Designing a minibinder against ribosomal RNA large subunit methyltransferase H

A proline, the second of a consecutive pair in a surface loop, is the landmark of this site, with lysines and an aspartate nearby. The target is ribosomal RNA large subunit methyltransferase H from Bacillota, and the binder is a helical protein of 89 residues. All structures here are computed, and so is every verdict on whether binding rises, falls or holds; nothing is measured.

Target sequence: MYNINIICIGKLKERYLTEACGEYLKRLNAYCSIKIIELDEYRITKSHEADIKTAVKIEGERIIKKIPPASFTIGMFIDGKQLSSSAFADKISKTALNKSSTINFIIGGSYGLSDNVRKVCDEIISLSPMTFPHQLFRIILLEQLYRAFTILNGGSYHK

Starting binder: QDSALRELLRELIREQNEAFAIPDPEDREAAIARLARRFGRALAARTGKDEAELERKLRRALRFMYDRYGGDPEKREVKAKALVAHLTD

The two are predicted to dock like this:
């Protein structure tokens, strides 16, 4: 069966995000074992390039410690490979069949993801060339996962 | 301190590369099993975590690493570092 981990930086700050997240997790539990692993943001007082680089590096180290052994890791990067909903569903099923039934999705914080996280990822995927707040992006990813599982199970949700 | 763990990681990477270079599958699996036992013991001593559990996790992870990254030494090194970071967290 599918074991899905969402490894992400930051907490959901708004009730509507928390409620949306809860609804998608409820729906997804019909298809997979899914966990959200929330990690603390590294707070910076200055927005200089060096401070941002330090923040993403430390956040990356936090992320890497939470990646379980013998799992397949997908990084959510804006410059990653873009997939249709059907191709994304196919990717998930083939990964579970041929690579690992434990699949991790990594979502960065406000300043993105470090190079050390990119190097650890088995694959880099983008849901859109557009930029989204990382908290909202978590909900978007959950929606795309739900859609993928409905496709794999012959549901009519997608369309 | 960090230097002792860094040295252990270097040893793991070297021995992983040696084990993965063994062409015979049975001999390779035996080398992976020995590596997992030795490093499971070493990590248990440093972390206080259960030795048998660390050995099982290491053996599974090393087999997975051979299957997925056996032909990619750079990725193996990155994954080995991540594995040790996870097991010592």
């Amino acid at each position: 069966m599918y074991n899905i981990n969402i490894i992400c930086i930051g907490k959901l700050k708004e009730r509507y995000l928390t409620e949306a997240c809860g609804e998608y997790l409820k729906r997804l539990n019909a298809y997979c074992s899914i966990k959200i692993i929330e990690l603390d943001e590294y707070r910076i007082t200055k927005s200089h390039e060096a401070d941002i680089k330090t923040a993403v590096k430390i956040e990356g180290e936090r992320i890497i410690k939470k990646i379980p052994p013998a799992s397949f890791t997908i990084g959510m990067f804006i410059d990653g490979k873009q997939l249709s909903s059907s191709a994304f569903a196919d990717k998930i099923s083939k990964t579970a069949l041929n690579k690992s039934s434990t699949i991790n999705f990594i979502i960065g914080g406000s300043y993105g993801l470090s190079d050390n996280v990119r190097k650890v990822c088995d694959e880099i995927i983008s849901l859109s060339p557009m930029t989204f707040p990382h908290q909202l992006f978590r909900i978007i990813l959950l929606e795309q996962l739900y859609r993928a599982f409905t496709i794999l199970n012959g549901g009519s949700y997608h369309k | 301190q960090d230097s002792a763990l860094r040295e252990l990681l270097r040893e793991l990477i070297r021995e992983q590369n040696e084990a993965f270079a063994i062409p015979d599958p049975e001999d390779r699996e035996a080398a992976i099993a020995r590596l997992a036992r030795r490093f499971g013991r070493a990590l248990a001593a440093r972390t206080g975590k259960d030795e048998a559990e660390l050995e099982r996790k290491l053996r599974r992870a090393l087999r997975f690493m051979y299957d997925r990254y056996g032909g990619d030494p750079e990725k193996r090194e990155v994954k080995a570092k991540a594995l040790v970071a996870h097991l010592t967290d």

The starting design, our initial running best, binds through helices 3 and 4 in the model. Binder L83 and H86 meet the target's P69, F64 lies against the target's A70, S71 and S100, and K75, V78 and K79 face the target's K119 to D122.

1. Binder replacements K75->E and K79->Q give a large predicted loss, with no reliable binding pose. In helix 4, K75 hydrogen-bonds to the target backbone at K119 and C121, while K79 bonds to the V120 backbone and forms a salt bridge with D122. Glutamate cannot donate to backbone carbonyls and glutamine has no charge, so either could be responsible.

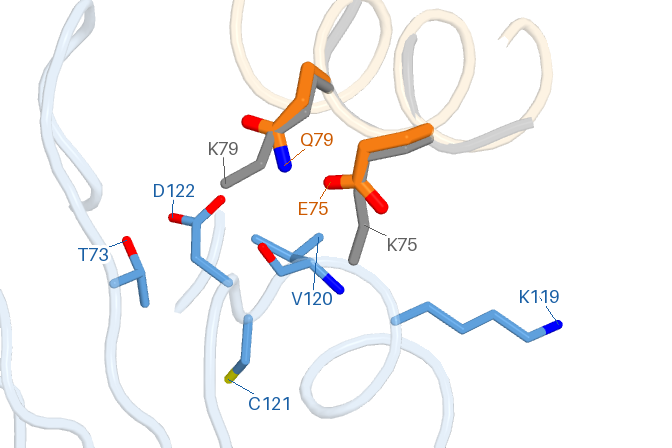
K75->E and K79->Q overlaid on the earlier pose near target K119 to D122, with old side chains gray, new ones orange and target residues blue. In every panel, a dashed line is a polar contact in that particular model; the description keeps to bonds found in a majority of the models.

2. With E11->D, L54->N and R60->D, the binder comes out behind in the prediction. R60, in helix 3, rests against the target's A70, which the shorter aspartate only grazes. Positions 11 and 54 have no lasting target contact before or after, and this variant cannot tell the effects apart.

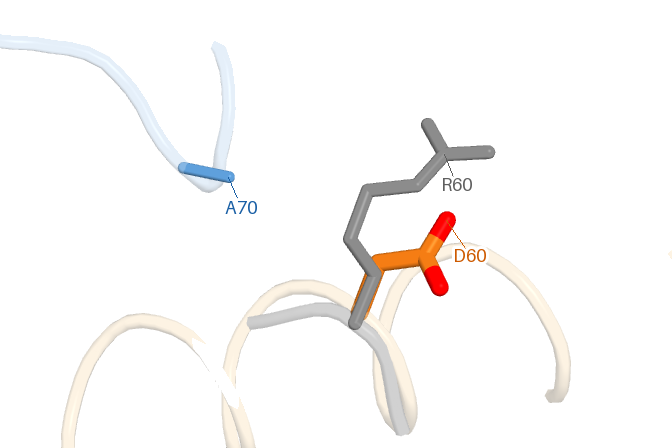
R60->D beside target A70.

3. The combination R68->Q, V78->E and K79->N is expected to be a much weaker binder. It finds no dependable pose. Binder R68 had reached the backbone of target N98 and K99, and V78 had nestled against K119 and V120. Putting a charge at that nonpolar contact and removing the salt bridge to D122 are both plausible causes.

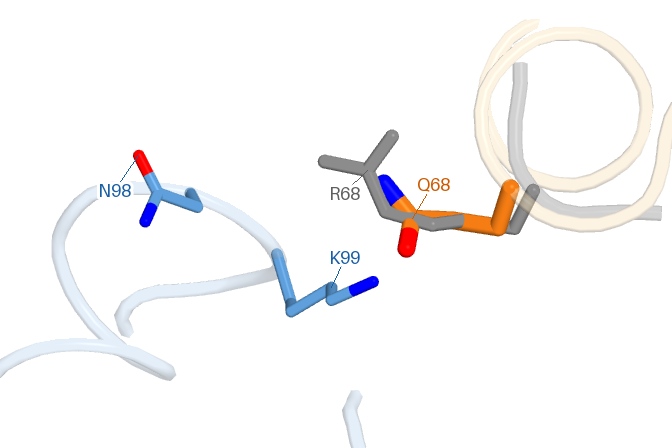
R68->Q overlaid on the earlier pose, with target N98 and K99.

4. K75->M, V78->A and A82->D, all in binder helix 4, are predicted to be strongly deleterious together, and the docking becomes uncertain. Methionine cannot make the lysine's backbone hydrogen bonds, alanine offers target K119 and V120 less surface, and aspartate brings a charge near the hydrophobic I64 and V120. Any of these might contribute.

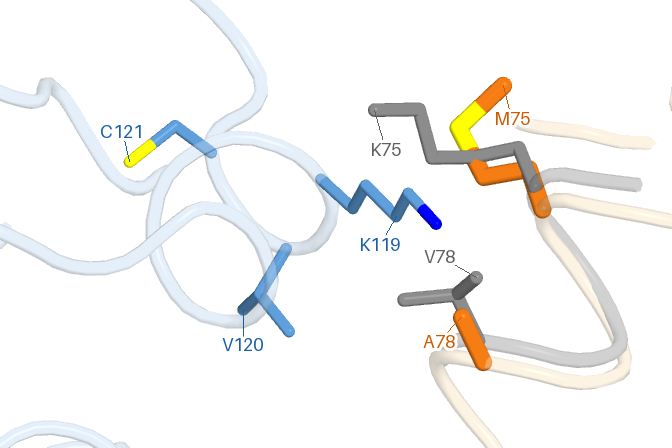
K75->M and V78->A overlaid on the earlier pose, with target K119, V120 and C121.

5. On its own, K57->Q is predicted to be neutral. This helix 3 lysine has no persistent target contact, and the glutamine only brushes the target's P69, so little seems to be at stake. The starting design remains the running best.

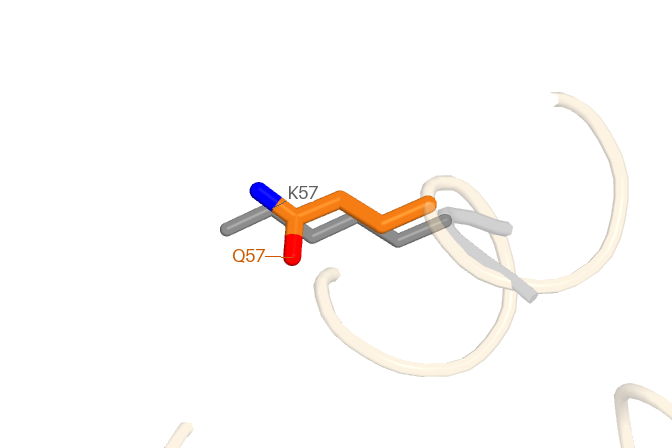
K57->Q, with no target residue close enough to draw.

6. L35->V with R68->N brings a predicted gain. Binder N68 trades the arginine's packing and backbone bonds for a hydrogen bond to target K99, and H86 picks up contact with target P68. A neutral amide may suit a neighboring lysine better than another positive charge does, though V35, away from the interface in helix 2, could also contribute. Both are carried forward.

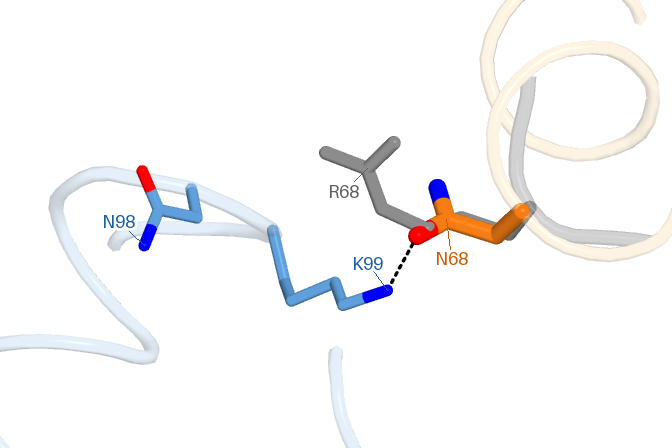
R68->N beside target N98 and K99.

7. The single replacement H86->Y comes out ahead in the prediction. The histidine, late in helix 4, hydrogen-bonds to the target backbone at K65 and I67. Tyrosine gives up those bonds and lies along K66, I67, P68 and P69, while binder K79 settles against V120. Aromatic rings pair well with prolines, so broader packing probably outweighs the lost bonds. Y86 joins the running best.

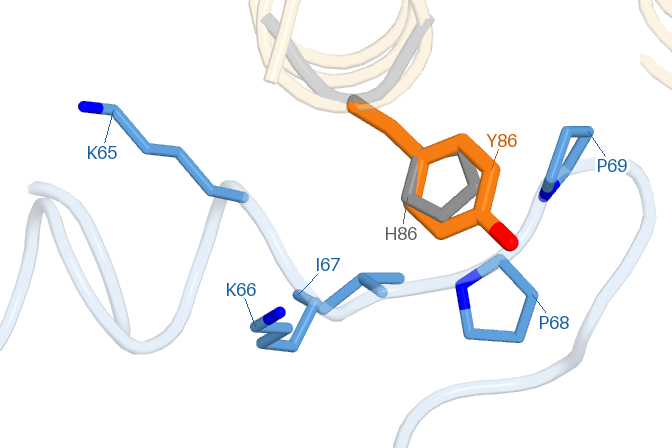
H86->Y alongside target K65 to P69.

8. A61->R produces a large predicted loss. The helix 3 alanine hardly reaches the target's P69, whereas arginine presses against it. Meanwhile, binder R60 loses its contact with A70 and K79 its packing against V120. The bulky side chain seems to gain its own contact by displacing others.

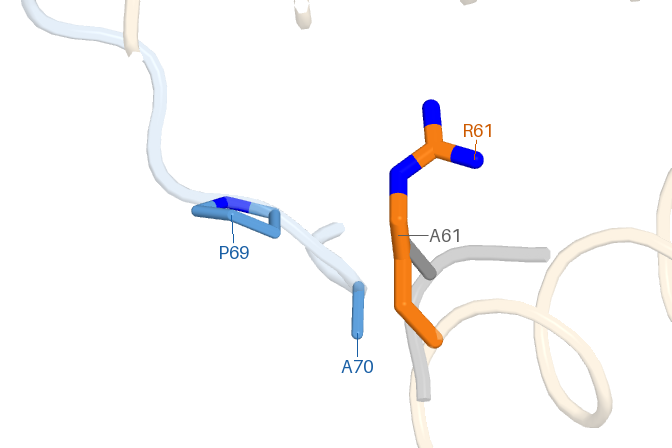
A61->R next to target P69 and A70.

9. D67->R leaves predicted binding essentially unchanged. The aspartate in helix 3 has no stable contact, and the arginine just skims the target's K99. Tolerance of a charge reversal suggests a position at the rim of the interface.

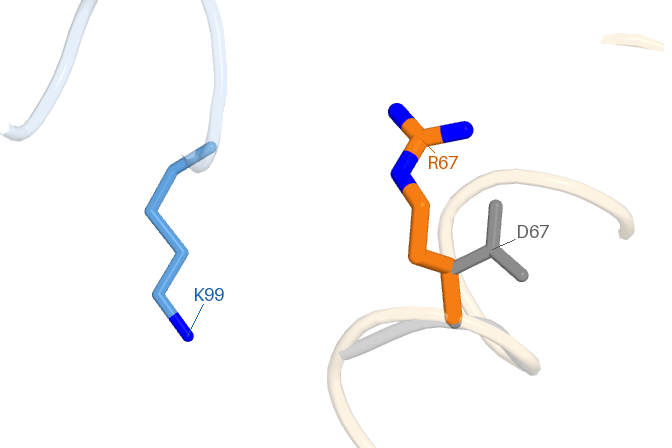
D67->R near target K99.

10. A variant carrying A61->E, K79->N and L83->W falls far behind in the prediction, with no trustworthy pose. Asparagine cannot keep the salt bridge to target D122, and the other two replacements add bulk beside target P69. Lost charge pairing and crowding are both reasonable explanations.

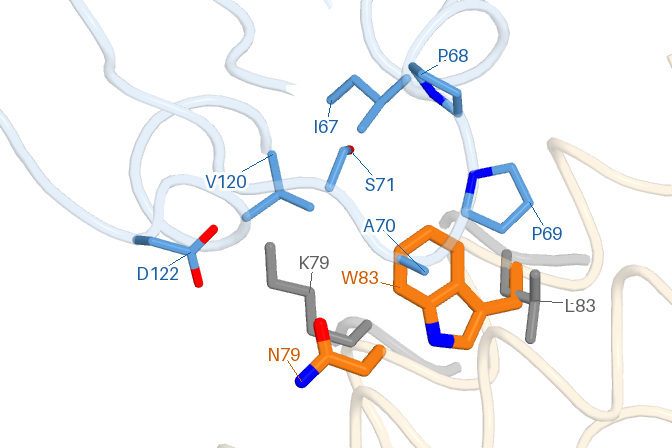
K79->N and L83->W overlaid on the earlier pose, with target I67 to S71, V120 and D122.

11. R60->D, M65->N and L83->A together are predicted to be beneficial. Binder A83 still touches the target's P69, D60 hardly reaches A70, and position 65 stays out of contact. Binder F64 shifts from S100 toward F72 and D122, while Y69 and K79 lose some packing. A smaller residue at 83 may let the helices seat differently, but no replacement is isolated. All three enter the running best, including the R60->D seen in variant 2.

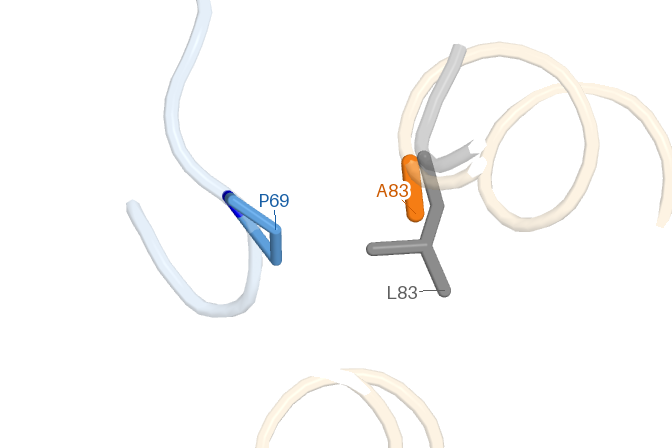
L83->A against target P69.

12. A85->L, Y86->R and L87->F, at the end of helix 4, are expected to make a far weaker binder. R86 contacts target K66 and I67 but lets go of K65 and both prolines, while L85 and F87 add no new partners. Binder F64 slips off F72 and D122 toward K99 and S100, and V78 loses K119. Exchanging the ring for a positive charge beside target lysines is the likeliest cause, though it is not tested alone.

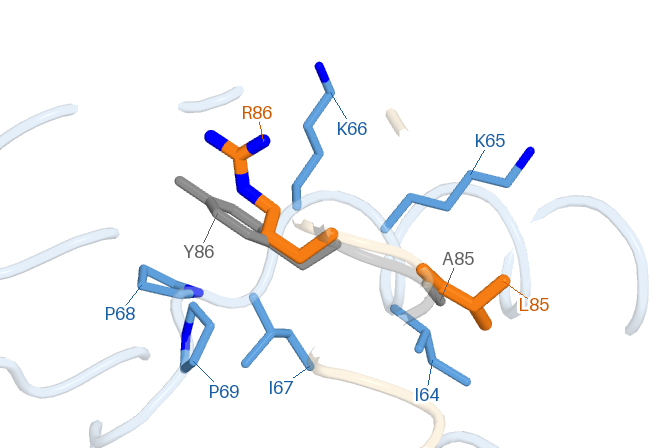
Y86->R and A85->L along target I64 to P69.

13. Pairing D60->E with K79->D gives a large predicted loss and no convincing pose. The first is a conservative replacement at a marginal contact with target A70. The second removes the hydrogen bond to the V120 backbone and sets a negative charge opposite D122, making it the stronger suspect.

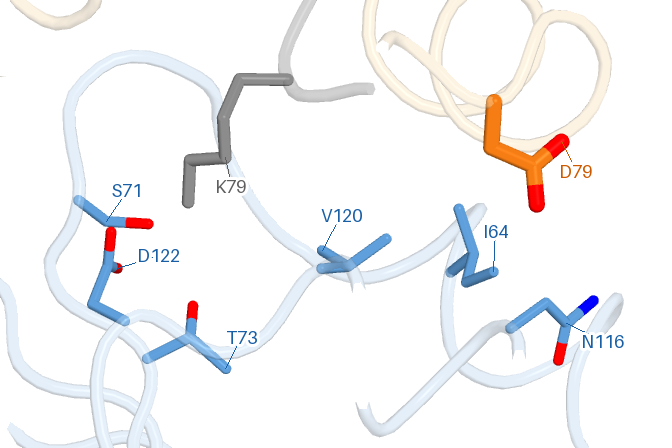
K79->D overlaid on the earlier pose, with target residues including V120 and D122.

14. With F64->M, V78->L and Y86->S, the design is expected to be a weaker binder. M64 keeps target A70 and S71 but exchanges F72 and D122 for S100. Both L78 and A82 lose V120, and N68 loses its bond to K99. S86 recovers the backbone hydrogen bonds histidine once made, yet its packing shrinks to P69. The polar gains apparently do not cover these losses.

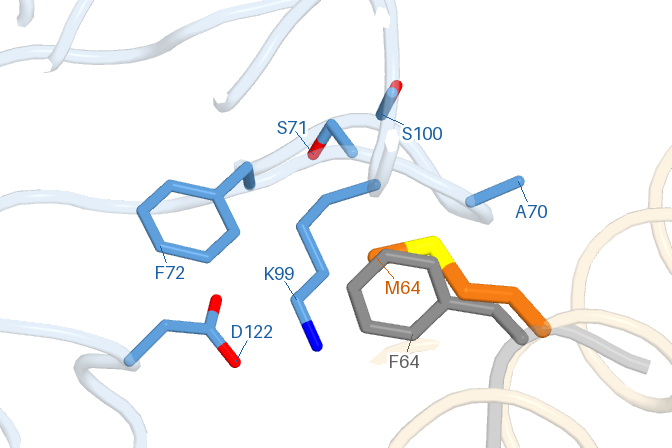
F64->M among target A70, S71, F72, K99, S100 and D122.

15. A61->G has no appreciable predicted effect. Glycine, like alanine, only fringes the target's P69 and A70. Taken with variant 8, this suggests that binder position 61 mainly needs to leave room.

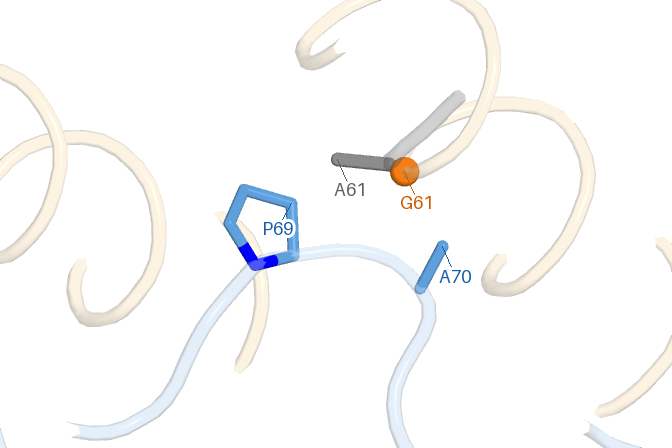
A61->G near target P69 and A70.

16. Combining Q16->G, K57->Q and D67->R comes out level in the prediction. Binder position 16 in helix 1 stays clear of the target, and 57 grazes P69 either way. R67 now hydrogen-bonds to the backbone of target K99, but the variant shows no net benefit and is not kept.

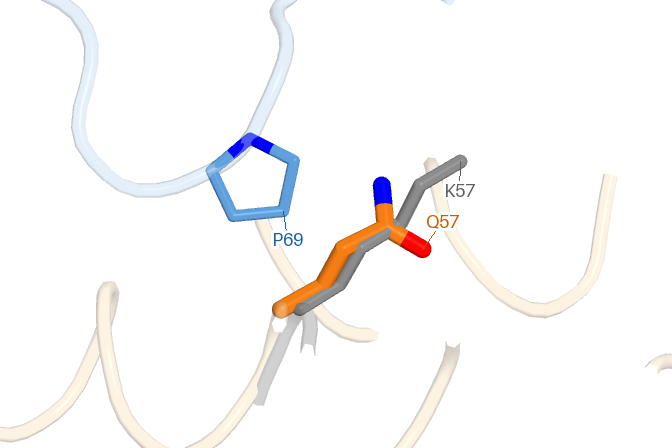
K57->Q near target P69.

17. K79->Y, A85->Q and Y86->G are predicted to be severely deleterious as a set, leaving the pose unresolved. Tyrosine at 79 cannot form the salt bridge to target D122, and glycine at 86 removes the ring covering the proline loop. Those losses probably matter more than the change at 85, which only skirts target I64 and K65.

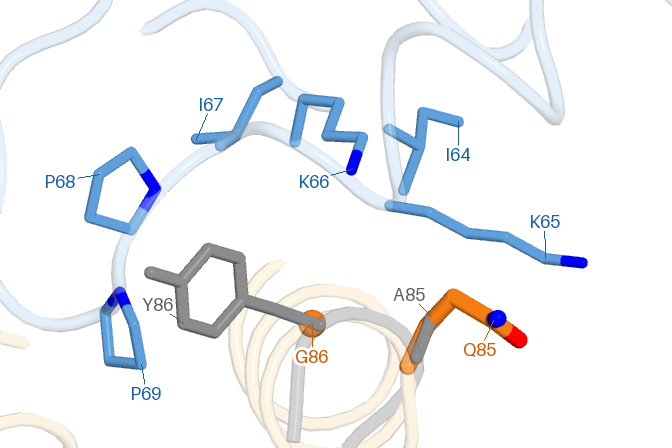
Y86->G and A85->Q overlaid on the earlier pose, with target I64 to P69.

18. Alone, E11->D is predicted to be neutral. Neither side chain, in binder helix 1, makes sustained contact with the target. Since R60->D also appears in an improved design, suspicion for variant 2 falls on L54->N, perhaps through helix packing. The backgrounds differ, however, and interface contacts do not explain that loss.

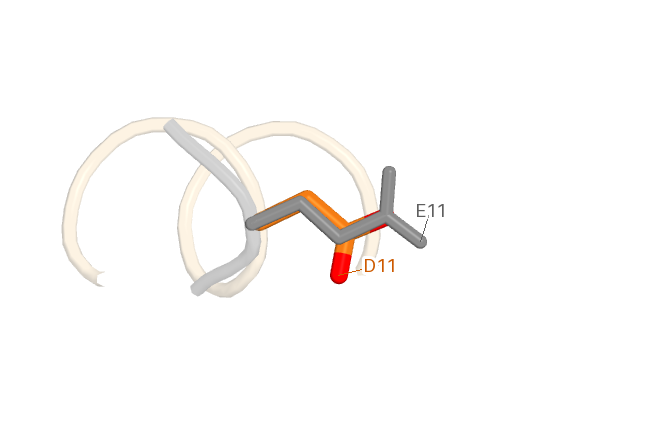
E11->D, with no target residue within drawing range.

The overall best is variant 11, which carries L35->V, R60->D, M65->N, R68->N, L83->A and H86->Y. It has a confidently modelled interface and is expected to be a much stronger binder than the start.

Final binder: QDSALRELLRELIREQNEAFAIPDPEDREAAIARVARRFGRALAARTGKDEAELERKLRDALRFNYDNYGGDPEKREVKAKAAVAYLTD

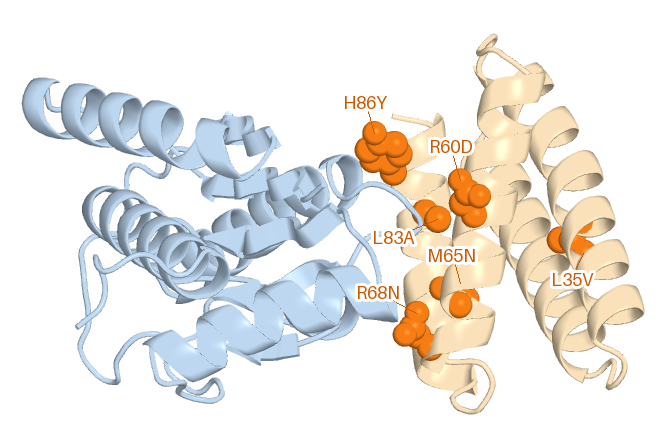
The final complex, with the target pale blue, the binder pale orange and side chains that differ from the start as orange spheres.

The predictions favor an aromatic ring at binder position 86, spread over the target's K65 to P69; tyrosine over histidine is the only gain traced to a single replacement. They also favor lysines at 75 and 79 to engage the target backbone from K119 to C121 and, for K79, the charge of D122. Every variant lacking either lysine loses its pose, although each carries other replacements too.

Around these anchors, the favored design has compact nonpolar residues, with V78 and A82 against target V120, and A83 and L87 against P69. Binder F64 covers the target's A70 to F72, and N68, Y69 and D89 make polar contacts with target K99, D122 and K66, respectively. Evidence for these is weaker, since they are changed only in groups or not at all. Binder positions 11, 57 and 67 tolerate the replacements tried.

The predictions argue against bulk at binder position 61 and, less directly, against giving up the ring at 86 or placing acidic residues at 75, 78, 79 or 82.